The target is the UPF0102 protein HY092_04210 from the Parcubacteria group, possibly a single domain of it: MPSPRQQFGAWAEDAASQFLRQKGYEVLDRHVTSRHGEIDLVAKDHDTIVFVEVKARRNQSFGQAAESVTKTKLKRLRLAIEDYLSKMQWQDREVRIDLVTVEQKKDGAHKVSHLQGISL

The starting binder is a nanobody, numbered sequentially rather than by an antibody scheme: QVQLVESGGGLVQPGGSLRLSCVASGFTLIFPKSNWFRQAPGKEREFVAGVFRASGRTYYADSVKGRFTVSRDDAKNTVYLQMNSLKPEDTGVYYCKRSYGFNGGSLWGQGTQVTVSS

Folding the sequences together gives this model.
């Protein structure tokens, strides 16, 4: 049985996938692993391949600093993306990295925030 | 402002070689991938070859594998296309397209003409 932490992560990815589909994206892949790192979701927005980082939170937290990807995580993500594009033979496609945050509220509802084209 | 400038095109006989360059001018940008495209008269622009920055991995259209080699020089902010064993069907305008981030931004050069004929 998956741990409570794994269950919460899976729930967040499901919520993010549903949110993106409702926005008209096609969800192409989930939990893509490589020797360099992991991609949470792969989606398509018209002709653009969108690599999605999913963050799950249980409380409203409004830090003044925008959540940023560290240089080290960005490098690993770029390598994983390059591996994926090579495997799919999509080296000539337009690509984008998005952030989706899924916040579980105390009343059982959830809130999805979507930041397109994070600058990394 | 940042521009991409292709050079190295020209007229060459079948079997000959050319080396194309694509230089980014202006301030230094990080280009996660750099691709070459070509367009023959009356046809759509097609992918030729490219290189990823992070891994250094190169990739090629089937029609040019074994004949063309892409490389880069990050210090000069330049990507190259070495074209060997050229054929008449390689004739066209060659364009450099370089992405500057995974946010969907790209630059195109103005192109350089390659003509392969007797």
């Amino acid at each position: 049985m998956p741990s409570p932490r794994q269950q919460f992560g899976a729930w967040a990815e499901d919520a993010a996938s549903q949110f993106l589909r409702q926005k008209g994206y096609e969800v192409l892949d989930r939990h893509v692993t490589s020797r360099h790192g992991e991609i949470d979701l792969v989606a398509k927005d018209h002709d653009t391949i969108v690599f999605v980082e999913v963050k799950a939170r249980r409380n409203q937290s409004f830090g003044q600093a925008a959540e940023s990807v560290t240089k080290t995580k960005l490098k690993r993500l770029r390598l994983a993306i390059e591996d994926y594009l090579s495997k799919m033979q999509w080296q000539d496609r337009e690509v984008r990295i998005d952030l989706v945050t899924v916040e579980q509220k105390k009343d059982g509802a959830h809130k999805v925030s979507h930041l397109q084209g994070i600058s990394l | 402002q940042v521009q991409l400038v292709e050079s190295g095109g020209g007229l060459v006989q079948p079997g000959g070689s050319l080396r194309l360059s694509c230089v980014a001018s202006g301030f230094t940008l990080i280009f996660p991938k750099s691709n070459w495209f070509r367009q023959a008269p009356g046809k759509e622009r097609e992918f030729v070859a490219g290189v990823f920055r992070a891994s250094g991995r190169t990739y090629y259209a089937d029609s040019v594998k074994g004949r063309f080699t892409v490389s880069r020089d990050d210090a000069k902010n330049t990507v190259y296309l070495q074209m060997n064993s050229l054929k008449p069907e390689d004739t066209g305008v060659y364009y450099c397209k370089r992405s500057y981030g995974f946010n969907g931004g790209s630059l195109w050069g103005q192109g350089t003409q390659v003509t392969v004929s007797s």

The site on the target comprises a helix running through R78, E82 and S86, a loop carrying Q91 to E94, and a strand from V95 to I97. Initially the nanobody's CDR2 lies against the helix, CDR1 hydrogen-bonds to the loop backbone, and CDR3 meets the strand, with binder F102 resting on target R78, I81, V95 and I97. Every structure and outcome described here is computed, and none is measured. Each trial mutates the nanobody and is compared with the template, the best design up to that point.

The first trial combines R53→Q, S55→I, F102→N and G104→D, and predicted affinity is lower. The variant has no reliable pose. It gives up the S55 hydroxyl that bonds to target E82 and the F102 ring that covers the hydrophobic patch, while placing an acid near target E94. Any of these could contribute.

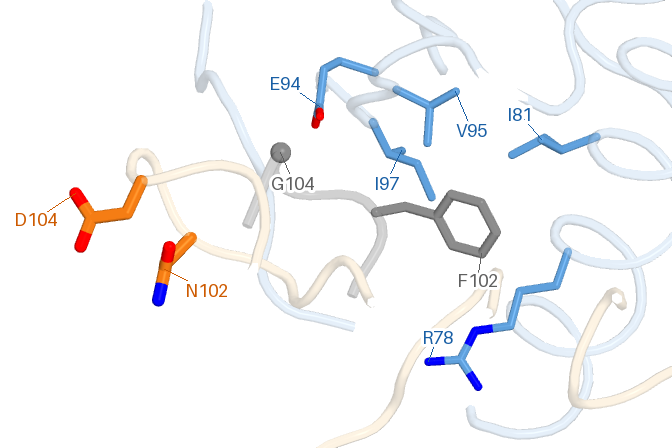
F102→N and G104→D laid onto the template's pose near target I81, E94, V95 and I97, with old side chains gray, new ones orange and target residues blue. Dashes in these pictures mark polar contacts in a single prediction; some don't hold up in repeat predictions, and the text doesn't count them.

The CDR2 mutation F52→L also lowers predicted affinity. The phenylalanine lies against target E82, L85 and Q91, between helix and loop, and with leucine the binder cannot be placed with confidence. The smaller side chain may fill this space less well in the present template.

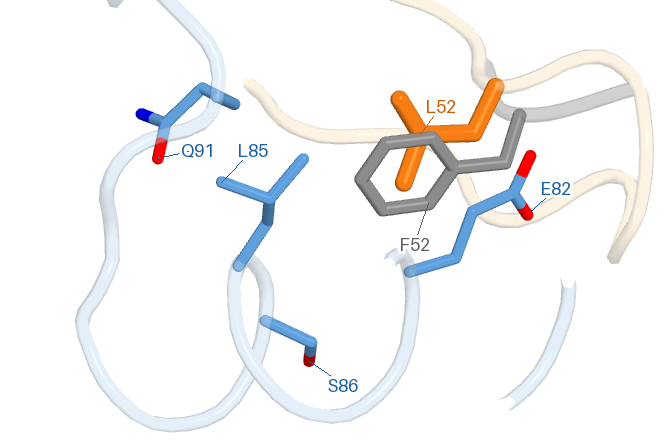
F52→L beside target E82, L85, S86 and Q91.

With G101→W in CDR3, predicted affinity is higher. The glycine makes no lasting contact, whereas the tryptophan lies on target I81, V95 and I97, and neighbouring binder F102 moves to target S119. The broad indole probably covers this nonpolar patch better than the earlier arrangement does. The variant becomes the template.

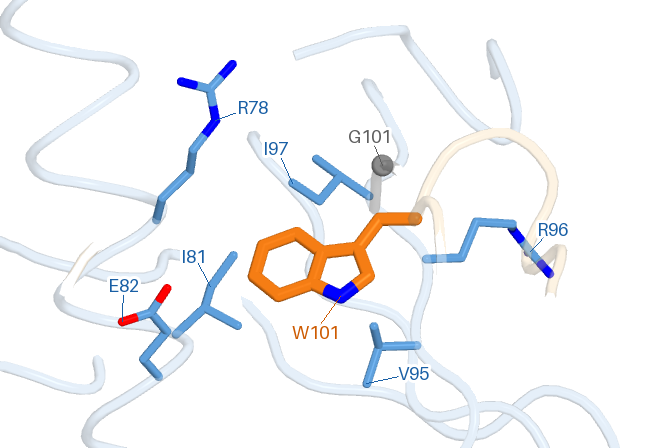
G101→W among target R78, I81, V95 and I97.

Repeating F52→L with the tryptophan present gives much lower predicted affinity. The ring's contacts with target E82, L85 and Q91 again give way to an uncertain pose, so the gain in CDR3 apparently does not compensate.

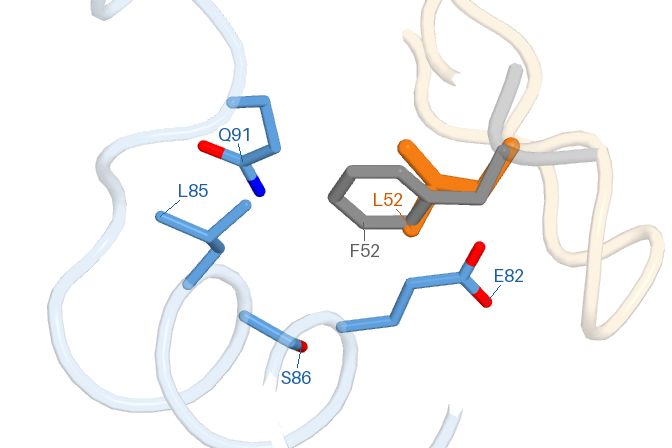
F52→L near target E82, L85 and Q91.

The next trial introduces R53→Y, S55→Q, Y59→R and F102→R, and predicted affinity is far lower. No dependable complex emerges. Binder S55 loses its hydroxyl for target E82, and arginines replace the rings resting on target Q91 and S119, but these effects cannot be separated.

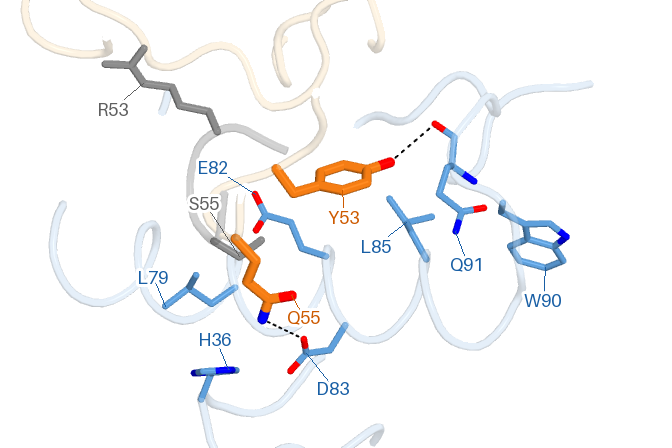
S55→Q and R53→Y around target L79, E82 and D83.

G104→Y leaves predicted affinity much lower. The CDR3 glycine only brushes target E94, V95 and R96, yet the tyrosine variant finds no convincing pose. There may be little room beside the strand, or the loop may need glycine's flexibility.

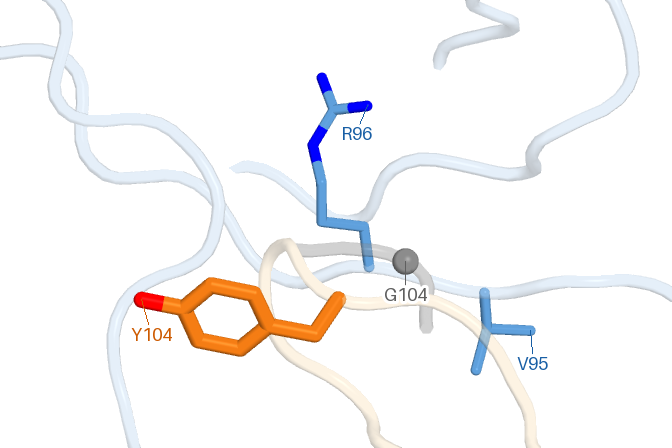
G104→Y laid onto the template's pose by target V95 and R96.

For N35→W in CDR1, predicted affinity is also far lower. The asparagine hydrogen-bonds to the backbone of target Q91, and with tryptophan the binding mode is unresolved. A bulky ring probably crowds the loop that the small amide accommodates.

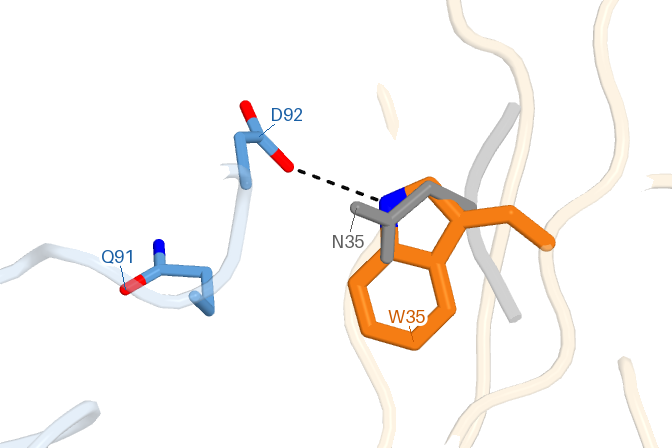
N35→W next to target Q91 and D92.

Lengthening a CDR3 side chain through N103→Q lowers predicted affinity. The asparagine grazes target R96 and G117, while the glutamine variant forms a backbone-to-backbone hydrogen bond with G117. The contacts do not explain the loss.

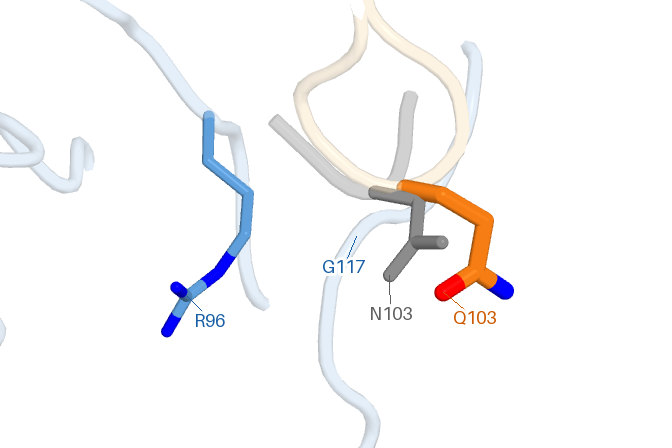
N103→Q near target R96 and G117.

R57→K preserves a positive charge in CDR2, and predicted affinity is lower. Although close to the like charge of target R35, the arginine forms a salt bridge with target D83 and both bonds to and rests on S86. Lysine retains only a faint contact with S86, suggesting that the reach and multiple donors of the guanidinium matter beyond its charge.

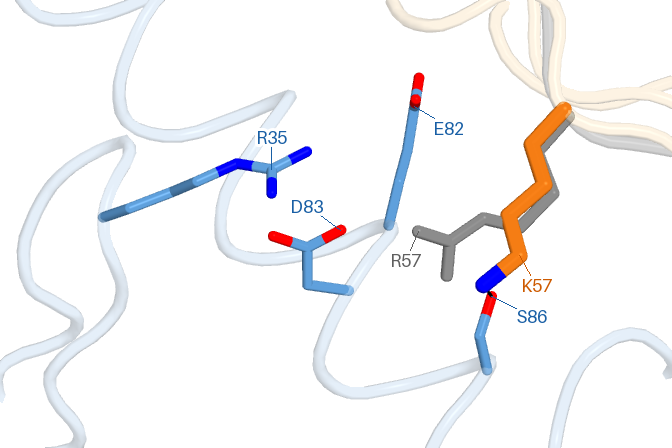
R57→K among target R35, D83 and S86.

After I30→D in CDR1, predicted affinity is higher. The isoleucine has no consistent partner, but the aspartate forms a salt bridge with target R78. An unused position thus gains a charge complementary to the helix, the likely source of the improvement. This mutation joins W101 in the template.

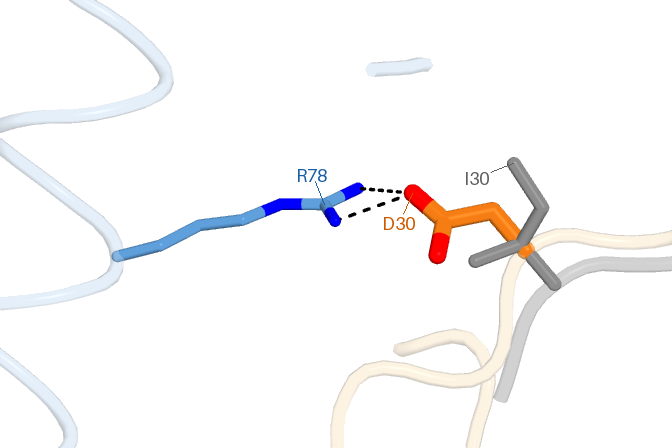
I30→D facing target R78.

On this template, F52→L yields far lower predicted affinity. Once more the ring on target E82, L85 and Q91 is lost without a credible pose to replace it, despite the added salt bridge.

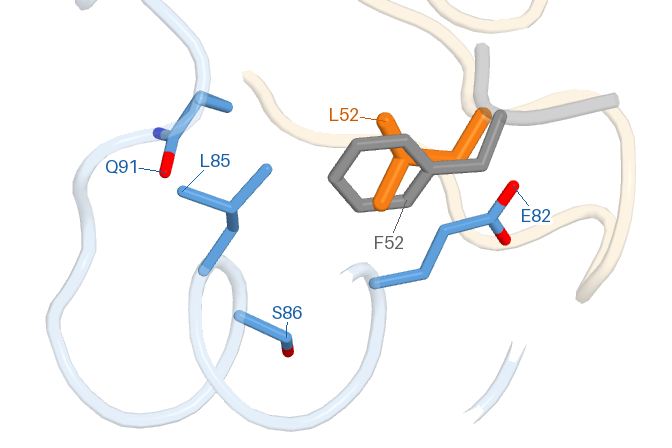
F52→L with target E82, L85, S86 and Q91.

Together, F52→H, S55→R, K97→R and W101→I make predicted affinity much lower. The pose is uncertain, and each mutation alters a working contact: binder F52 and S55 at target E82, binder K97 in a salt bridge with target E94, and binder W101 on the hydrophobic patch. The loss cannot be assigned to any one.

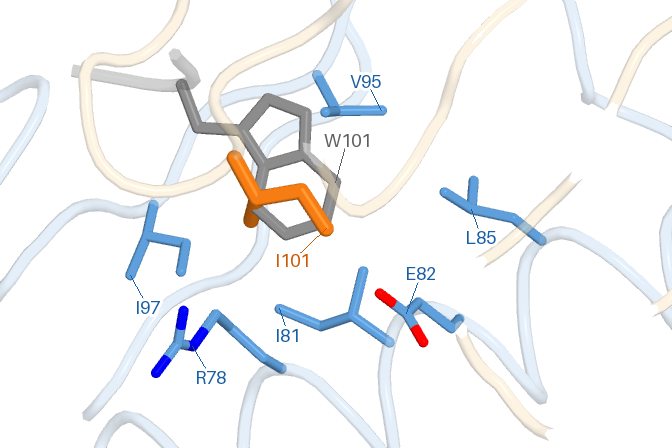
W101→I by target I81, V95 and I97.

The following trial combines P32→A, K33→N, F52→L and G105→K, and predicted affinity is much higher. Binder N33 keeps the lysine's hydrogen bonds to the backbone of target Q91 and R93, but leans on D92 instead of Q91. Binder L52 retains target E82 and Q91 while releasing L85, and the new A32 and K105 make only marginal contacts. Elsewhere, binder N35 trades its bond to target Q91 for contact with D92, the backbone of binder R53 bonds to target E82, and binder A54 reaches target R78, while the salt bridge from binder K97 to target E94 disappears.

The interface seems to settle into a new fit. Since leucine at 52 is unfavourable alone, its acceptance here probably depends on the accompanying mutations, though none can be credited individually. All four pass into the template.

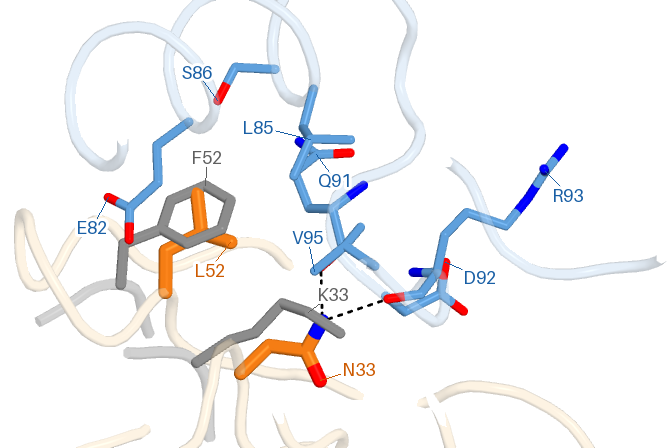
K33→N and F52→L around target E82, Q91, D92 and R93.

With D30→I, N33→Y, L52→F and W101→I, predicted affinity is far lower. The salt bridge to target R78 is gone, and binder Y33 keeps the bond to target R93 but not to Q91. Binder I101 merely grazes target I118 and S119, abandoning the patch that tryptophan covers. Several earlier contacts return, including binder F52 with target L85 and binder K97 with target E94, but they evidently do not offset the losses.

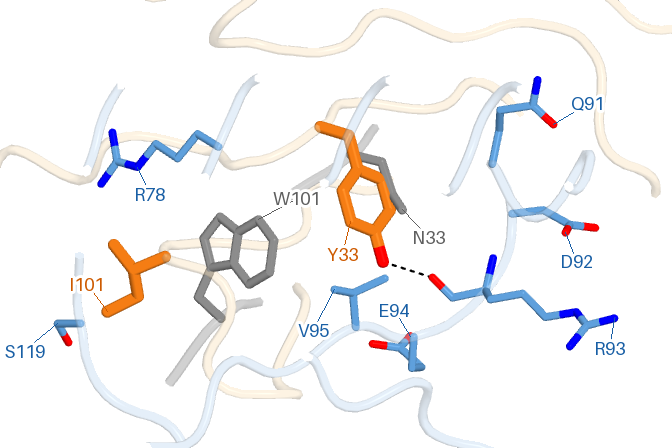
W101→I and N33→Y near target R78, Q91, R93, V95 and S119.

W101→I alone is enough to make predicted affinity much lower. In the template the indole spans target R78, I81, V95, R96 and I97, and without it no trustworthy pose remains. Isoleucine is hydrophobic too, so the size and flat shape of the ring appear to be what counts.

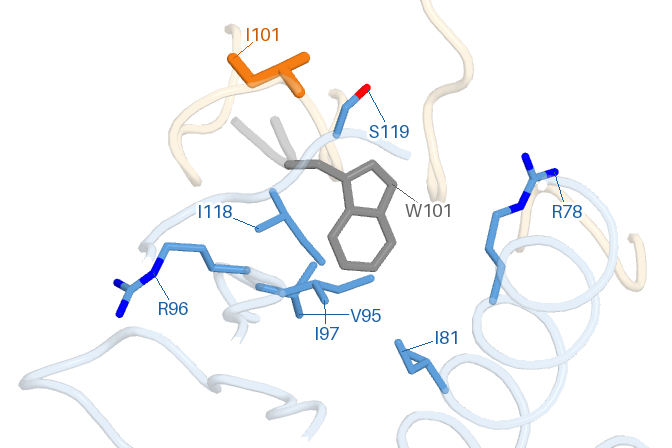
W101→I among target R78, I81, V95, R96 and I97.

The mutation N35→I gives lower predicted affinity. Both side chains contact target D92, but neighbouring binder N33 loses its contact with D92 and its bond to R93, and binder S99 leaves target E94. As with tryptophan, a bulkier, nonpolar residue here seems to disturb the fit around the target's polar loop.

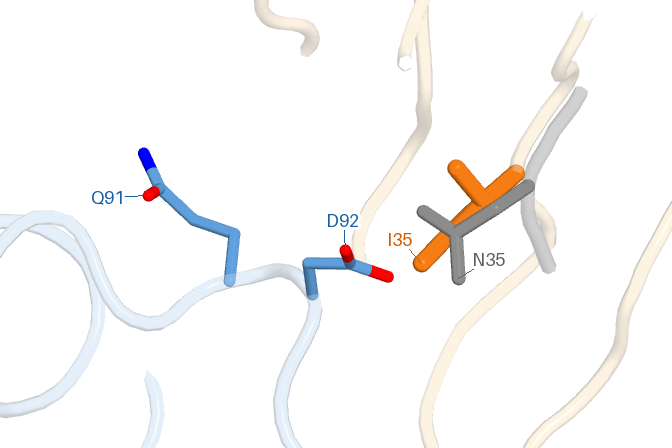
N35→I beside target Q91 and D92.

When Y59→R is made by itself, predicted affinity is far lower. The CDR2 tyrosine bonds to the backbone of target Q91 and lies against Q91 and D92, whereas the arginine variant lacks a well-defined pose. A possible attraction to D92 apparently cannot replace a rigid ring that both covers and bonds to the loop.

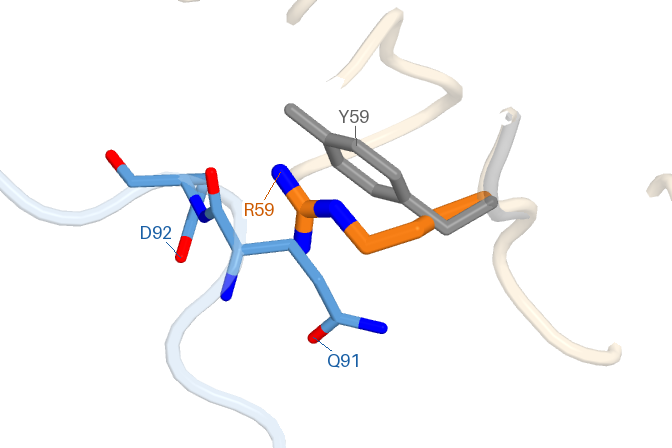
Y59→R laid onto the template's pose at target Q91 and D92.

L52→R lowers predicted affinity greatly. The arginine contacts target E82 and L85 and bonds to the backbone of W90, but gives up Q91. Although binder N35, F37 and F47 gain contacts with the loop, binder N33 loses both backbone bonds and its contact with target D92. The long, charged side chain probably forces a poorer seating of that loop.

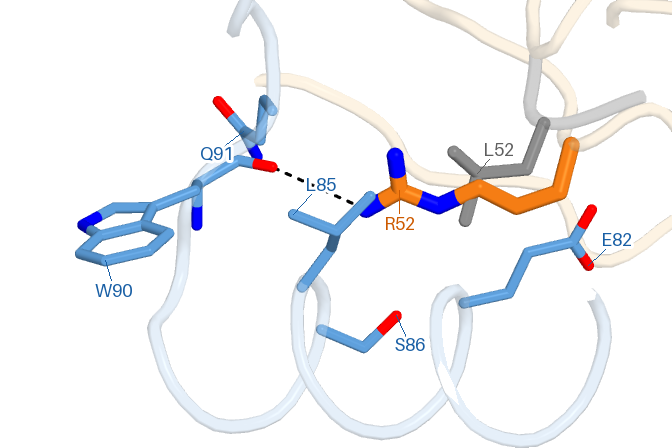
L52→R among target E82, L85, W90 and Q91.

Combining D30→K, L52→I, Y59→R and G104→I results in much lower predicted affinity, with no reliable pose. Lysine puts a like charge opposite target R78, and isoleucine adds bulk where the backbone of binder G104 bonds to target T48. Y59→R is already unfavourable alone, so the share of the other mutations is unknown.

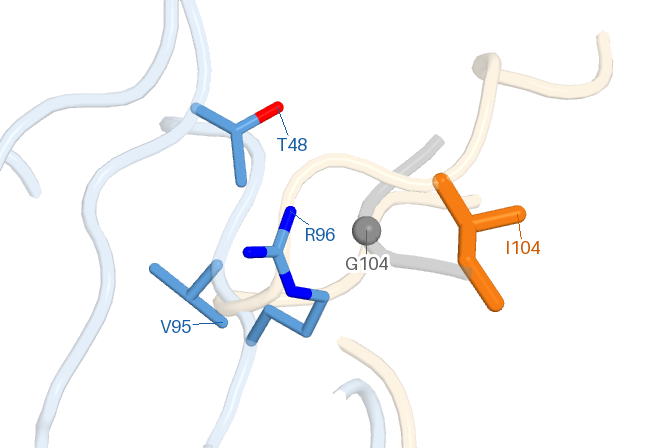
G104→I laid onto the template's pose near target T48, V95 and R96.

The best design overall therefore carries I30→D, P32→A, K33→N, F52→L, G101→W and G105→K. Its interface is modelled with confidence, and its predicted affinity is much higher than that of the starting nanobody.

Its sequence is: QVQLVESGGGLVQPGGSLRLSCVASGFTLDFANSNWFRQAPGKEREFVAGVLRASGRTYYADSVKGRFTVSRDDAKNTVYLQMNSLKPEDTGVYYCKRSYWFNGKSLWGQGTQVTVSS

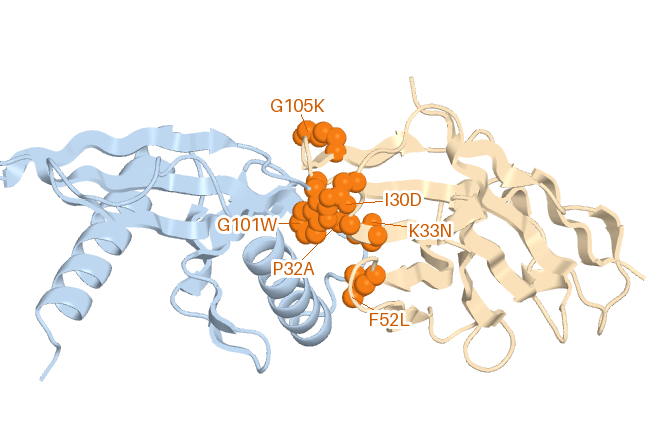
The final complex, with the target pale blue, the binder pale orange and side chains that differ from the start as orange spheres.

Against this target, the predictions favor a large aromatic residue at binder position 101, covering target I81, V95 and I97. Along the helix they favor an acid at binder 30 for target R78 and an arginine at binder 57 for target D83 and S86. The backbone of binder 53 to 55 and the S55 hydroxyl bond to target E82, although serine's contribution is never tested alone. The target's Q91 to R93 loop is best met by small amides at binder 33 and 35 and a tyrosine at 59. Binder 52 suits a nonpolar residue matched to its surroundings, phenylalanine originally and leucine with its three companion mutations. The predictions disfavor a smaller aliphatic side chain at 101, bulk at 35 or 104, arginine at 52 or 59, and even the conservative replacements of R57 by lysine and N103 by glutamine.